# Reshaping a nanobody against a folate-pathway kinase

The target is 2-amino-4-hydroxy-6-hydroxymethyldihydropteridine diphosphokinase from Chloroflexota: MATIYISLGSNQGDLLYNLQRAKEVLQHRQWVVLDVCSPIYVSEPWGKINQPWFLNQVCRAQTELSPRALIRFFRAIEYDMGRRHDEEERWGPRIIDIDLLDYDGRVEKDHIVEVPHPRLHERRFVLVPLNDIAPDWRHPVLGKTAAELLAACPDTSKVHPL

The starting binder is a 117-residue nanobody: DVQLVESGGGVVQPGGSLRLSCVASGYPLELLDIGWYRQAPGKEREKVAHIDLGGSTKYADSAKGRFTISRDESKNTVYLQMNSLRPEDTAAYYCRADKIVGDAHYWGQGTLVTVSS

The predicted pose of the binder on its target:
Amino acid sequence: MATIYISLGSNQGDLLYNLQRAKEVLQHRQWVVLDVCSPIYVSEPWGKINQPWFLNQVCRAQTELSPRALIRFFRAIEYDMGRRHDEEERWGPRIIDIDLLDYDGRVEKDHIVEVPHPRLHERRFVLVPLNDIAPDWRHPVLGKTAAELLAACPDTSKVHPL
Amino acid sequence: DVQLVESGGGVVQPGGSLRLSCVASGYPLELLDIGWYRQAPGKEREKVAHIDLGGSTKYADSAKGRFTISRDESKNTVYLQMNSLRPEDTAAYYCRADKIVGDAHYWGQGTLVTVSS
Repeated sequence: MATIYISLGSNQGDLLYNLQRAKEVLQHRQWVVLDVCSPIYVSEPWGKINQPWFLNQVCRAQTELSPRALIRFFRAIEYDMGRRHDEEERWGPRIIDIDLLDYDGRVEKDHIVEVPHPRLHERRFVLVPLNDIAPDWRHPVLGKTAAELLAACPDTSKVHPL
Repeated sequence: DVQLVESGGGVVQPGGSLRLSCVASGYPLELLDIGWYRQAPGKEREKVAHIDLGGSTKYADSAKGRFTISRDESKNTVYLQMNSLRPEDTAAYYCRADKIVGDAHYWGQGTLVTVSS
């Protein structure tokens, strides 16, 4: 059983529905059990001005899945939620993004898995909700807490509660 | 919809080898839970080998040490390498894929393996 942190984001379609649906599907078969989720935040697109704003949320969860299996599970959820009915073998637009932020404090990188997430410390839309549920969470590479990372974050994008 | 097409079956002498292939279409293979099953005449279909999302493999006792399941994501294909074949391995071999999201599952049409002298 590993403790993980996941980031959920949506900026296409029915954003609240997409976040709720993703959390329901994540917990199907008990492979991932969400134990706490942040409030939902509205966030400005990172570095861009001509994109829709996002809804973002960070959750802490428990899992028996390996990091690789977990990433593949996230991609399957994204694929199925983004797939249009009637489209054959083409992937459709993705309406949900699910990212693994931390897996039990491990540091791993291969062609499928990268934990901790390589850019979490640069993203206010991750750090704000993460700080809400786990301000004392310590980055296993940088050695800083979520609160310290947020305070030092160079990202100036607006992030506020829904 | 997922479509699965098996190939590579045939007639082989005891102690021989065969490599079965299962080509998936309509869905990325790496996002499926995939296994090989077999059904001998007059018997129930049984799982032989399985590869999960993380790449972990599991085998029936009758196949351990002789059969190897693998996948090639670039070709959307799962393989079953069967070595040291025995007459009791004679069966129709089927590929099965399960979607992780939802409860849908899919079977291929099967490929016949006959082990006889």

Numbering runs sequentially along each chain, not by an antibody scheme. All structures and binding outcomes here are computed rather than measured.

The site is mostly helical. The target's Val25, Trp31, Ala69, Phe73, Ala76, Ile77 and Tyr79 offer a largely nonpolar surface, bordered by Arg29, Arg72, Arg75, Asp80 and Arg83. The binder's CDR1 lies along the stretch from Arg72 to Arg83, CDR2 sits near Ala69, and CDR3 reaches toward Val25 and Trp31. This design is the first running best.

## Trial 1: Y27N

The binder's Tyr27, in CDR1, rests against the target's Tyr79 and Asp80 and hydrogen-bonds to the latter. With asparagine, predicted binding is weaker. Asn27 still meets Tyr79 but loses Asp80, probably for lack of reach, and new salt bridges elsewhere do not compensate.

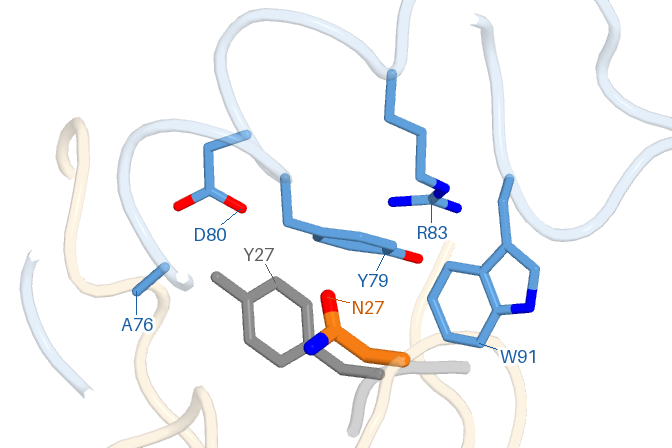
Y27N beside the target's Tyr79, Asp80 and Arg83, with the old side chain gray, the new one orange and target residues blue. Dashes in these pictures mark polar contacts in a single prediction; the text goes by what most predictions agree on, which may be fewer bonds.

## Trial 2: G102K

Gly102, in the binder's CDR3, makes a backbone hydrogen bond to the target's Arg29. The prediction is essentially unchanged by lysine. The new charge lies near the target's Arg83, an unfavorable pairing, while the binder's Ile100 takes over the bond to Arg29, which may explain the tolerance.

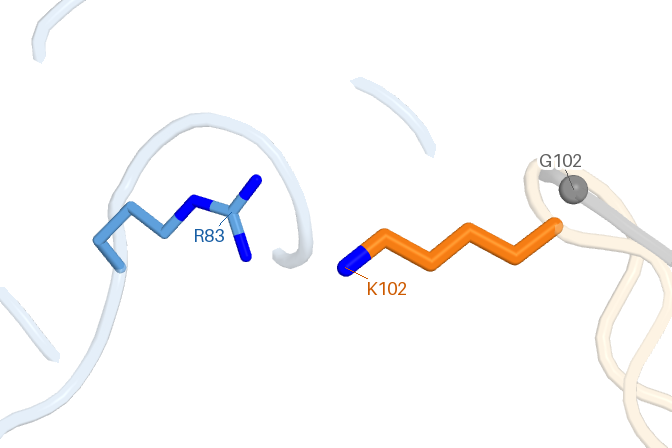
G102K with the target's Arg83.

## Trial 3: L53N

The binder's Leu53, in CDR2, nestles against the target's Ala69, Arg72 and Phe73, and makes a backbone hydrogen bond with Arg72. This variant comes out far behind in the prediction. Asn53 keeps that bond and adds one to the backbone of Ala69, but gives up the packing against Arg72 and Phe73. A hydrogen bond seems a poor trade for nonpolar burial here.

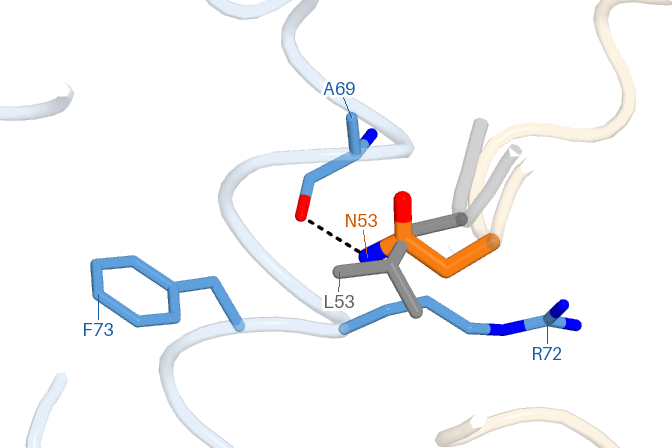
L53N among the target's Ala69, Arg72 and Phe73.

## Trial 4: V101K

Val101, in the binder's CDR3, sits among the target's Val25, Ala76 and Ile77. Lysine makes predicted binding much weaker. The complex cannot be placed reliably, so there are no new contacts to read, but burying a long, charged side chain in this hydrophobic patch is probably costly.

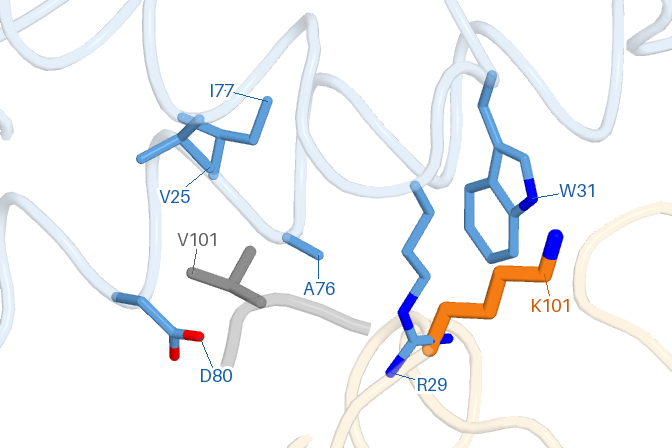
V101K laid onto the earlier design's pose, near the target's Val25, Ala76 and Ile77.

## Trial 5: P28N

The binder's Pro28, in CDR1, leans on the target's Tyr79. The swap falls far behind in the prediction, with no trustworthy binding mode. Proline both presents a nonpolar ring and restrains the backbone, and losing either property could matter.

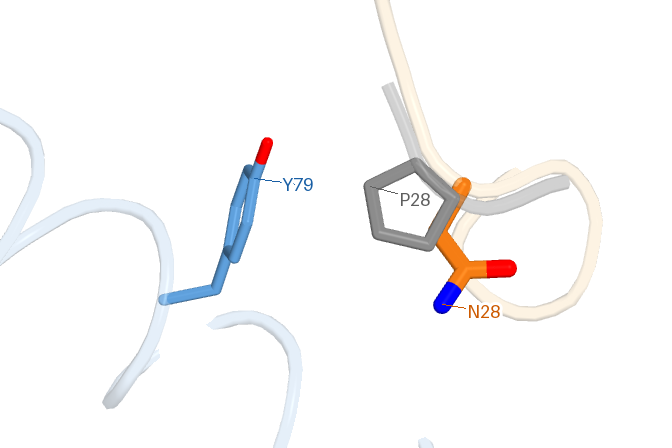
P28N next to the target's Tyr79.

## Trial 6: L53E

This swap puts glutamate in place of the binder's Leu53, which lies against the target's Ala69, Arg72 and Phe73. Predicted binding is far weaker, and the pose becomes uncertain. Nearby arginines might seem to invite an acid, but as with asparagine, the position appears to need a nonpolar side chain.

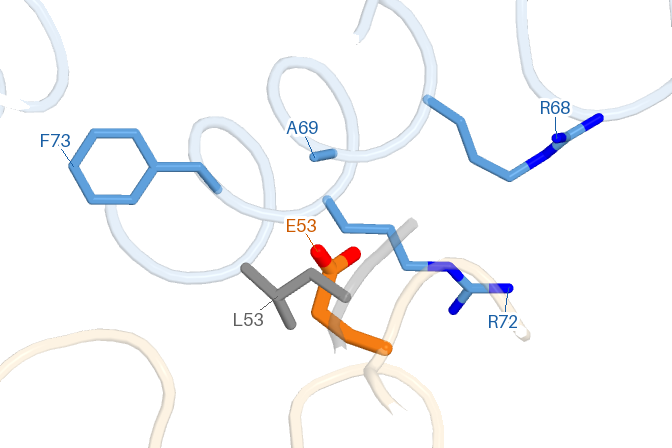
L53E with the target's Arg68, Ala69, Arg72 and Phe73.

## Trial 7: L31M

Leu31, in the binder's CDR1, fits among the target's Arg72, Arg75, Ala76 and Tyr79. Methionine comes out far behind in the prediction. It keeps the other contacts but loses Arg72, as does the packing of the binder's Leu53. Leucine's branched shape may brace this region better than a flexible chain, though the contacts only partly explain so large a drop.

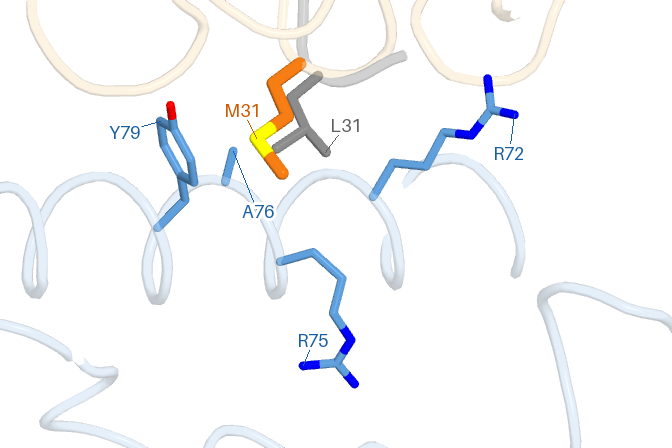
L31M among the target's Arg72, Arg75, Ala76 and Tyr79.

## Trial 8: D103T

The binder's Asp103, in CDR3, only grazes the target's His28 and Arg29. With threonine, predicted binding holds about level. Thr103 makes no lasting contact, and the backbone bond to Arg29 passes from the binder's Gly102 to Ile100. This side chain appears peripheral.

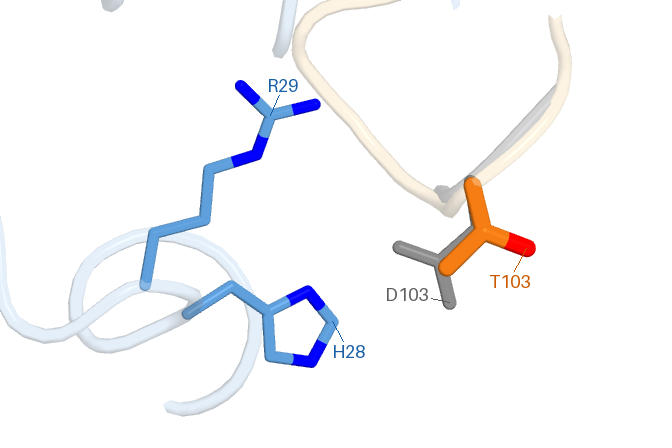
D103T near the target's His28 and Arg29.

## Trial 9: G54N

Gly54, in the binder's CDR2, brushes the target's Ser66, Arg68 and Ala69. Asparagine leaves the prediction much where it was. It hydrogen-bonds to Ser66, and the binder's Leu53 gains the target's Trp31 and Leu65. However, the binder's Glu30, Leu31 and Leu53 all stop packing against Arg72, so gains and losses may cancel.

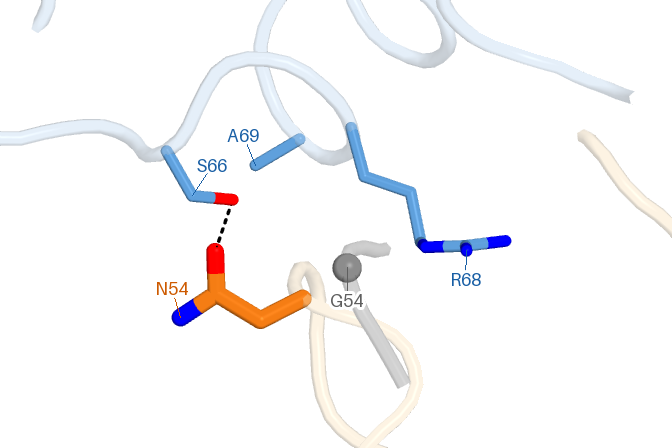
G54N beside the target's Ser66, Arg68 and Ala69.

## Trial 10: L53Y

Tyrosine now replaces the binder's Leu53 against the target's Ala69, Arg72 and Phe73. Predicted binding is weaker, though the loss is smaller than with asparagine or glutamate. Tyr53 retains Ala69 and Arg72, including the backbone bond, but misses Phe73. The ring probably supplies some nonpolar surface while fitting less well than leucine. The starting design remains the running best.

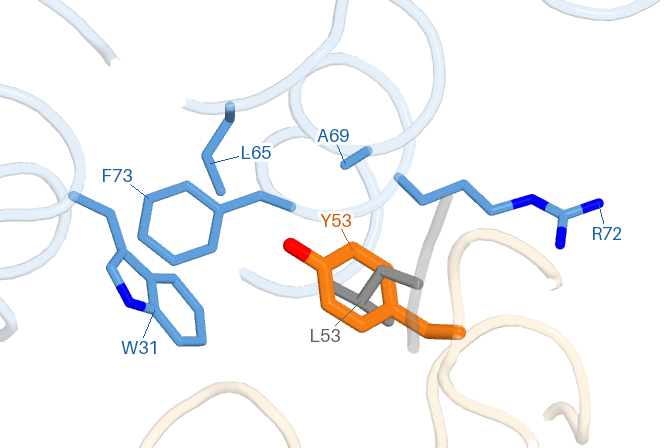
L53Y with the target's Trp31, Ala69, Arg72 and Phe73.

## Trial 11: I100V

The binder's Ile100, in CDR3, lies against the target's Trp31 and Phe73. Valine comes out ahead in the prediction and becomes the running best. It keeps both aromatic contacts and adds a backbone hydrogen bond to the target's Arg29, while the binder's Gly26 loses its bond to the target's Arg83. Shedding one carbon may let the loop settle closer, although the same Arg29 bond appears in trials 2 and 8 without a net gain.

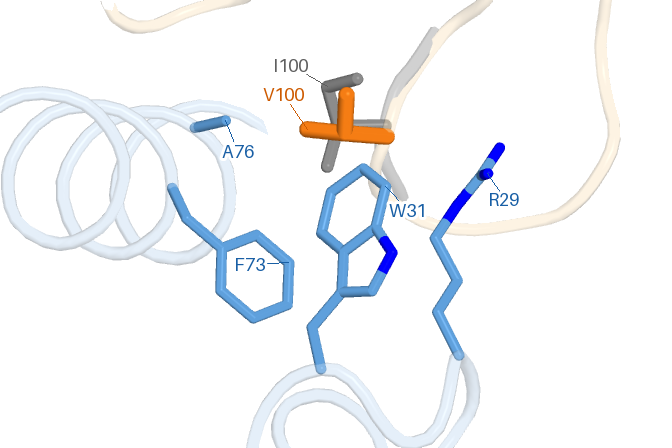
I100V beside the target's Arg29, Trp31 and Phe73.

## Trial 12: K99R

In the running best, Lys99 of CDR3 makes a backbone hydrogen bond to the target's Arg29 and sits near the like-charged Arg83. Arginine makes little difference to predicted binding and is not kept. Both the bond and the charge pairing persist, as one might expect when one basic residue replaces another.

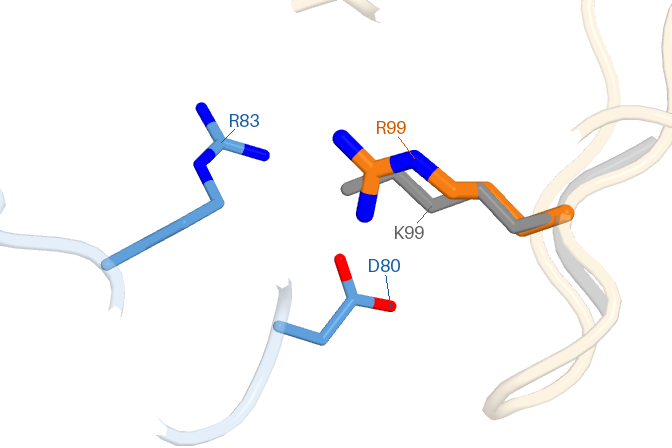
K99R near the target's Asp80 and Arg83.

## Trial 13: P28V

Here valine replaces the binder's Pro28 against the target's Tyr79. The variant comes out behind in the prediction. Val28 still touches Tyr79, so the contacts do not explain the loss. Taken with the larger drop for asparagine, this suggests that nonpolar character helps and that proline adds something more, perhaps by holding the loop in shape.

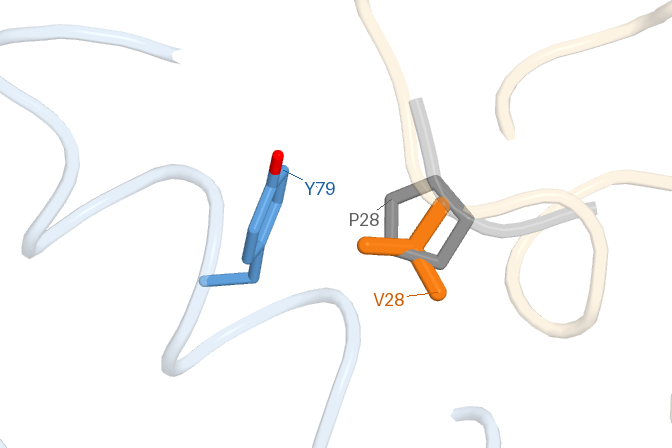
P28V next to the target's Tyr79.

## Trial 14: V100G

The binder's Val100 covers the target's Trp31 and Phe73 and bonds through its backbone to Arg29. Removing the side chain makes predicted binding weaker. Gly100 only skims these residues, and a new hydrogen bond from the binder's Asp103 to the target's His28 does not make up the difference. The position seems to need enough bulk to reach the rings, with valine the best fit tried.

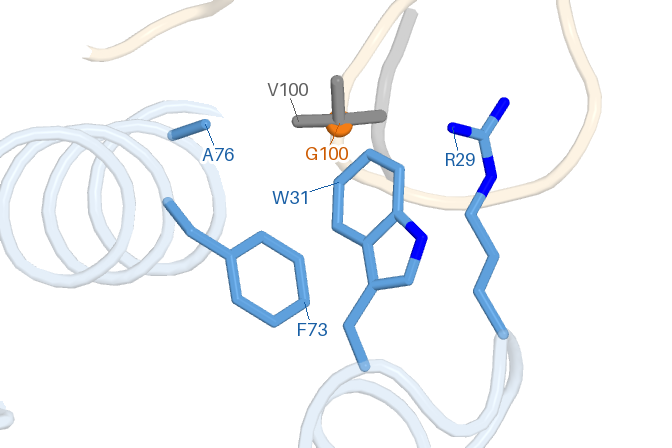
V100G with the target's Arg29, Trp31 and Phe73.

## Trial 15: D33I

Asp33, in the binder's CDR1, makes only glancing contact with the target's Trp31. With isoleucine, predicted binding is stronger, and the swap joins I100V in the running best. Ile33 lies against the tryptophan, with no contact changes elsewhere. The likely benefit is a hydrophobic partner for the indole ring where a carboxylate offered little.

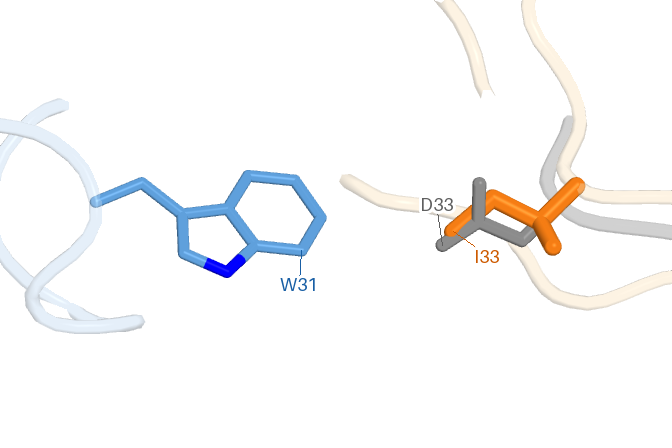
D33I beside the target's Trp31.

## The final design

The best design overall carries D33I/I100V: DVQLVESGGGVVQPGGSLRLSCVASGYPLELLIIGWYRQAPGKEREKVAHIDLGGSTKYADSAKGRFTISRDESKNTVYLQMNSLRPEDTAAYYCRADKVVGDAHYWGQGTLVTVSS

It comes out far ahead of the start in the prediction, with a confidently modelled interface. Both changed side chains touch the target's Trp31.

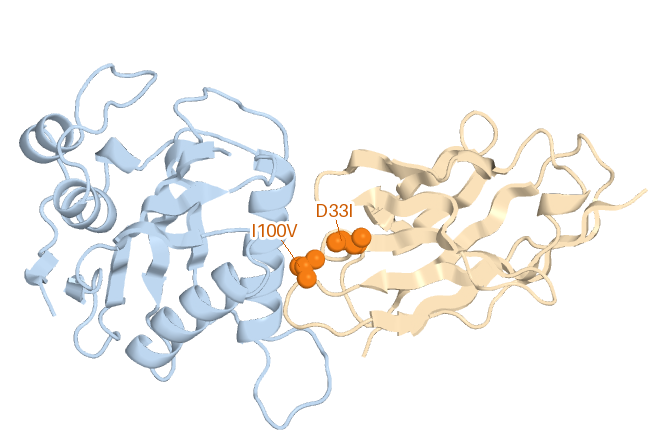
The final complex, with the target pale blue, the binder pale orange and the side chains of D33I/I100V as orange spheres.

## What this target wants from a binder

The predictions favor well-fitted aliphatic side chains across the nonpolar center of the site. The binder's Ile33 and Val100 cover the target's Trp31, Val100 and Leu53 share Phe73, and Val101 fills the patch formed by Val25, Ala76 and Ile77. In CDR1, they favor Leu31 between the target's Arg72 and Tyr79, Pro28 against Tyr79, and Tyr27 reaching Asp80.

Polar contacts line the edge, including CDR3 backbone bonds to the target's Arg29 and an untested salt bridge from the binder's framework Glu73 to the target's Arg72. Binder positions 54, 99, 102 and 103 each tolerate the swap tried, without a predicted gain.

The predictions argue against polar or charged residues at binder positions 28, 53 and 101, and against shrinking position 27 to asparagine or 100 to glycine. Hydrophobicity alone is not enough either: methionine at 31, valine at 28 and tyrosine at 53 all weaken predicted binding, which suggests that shape matters too.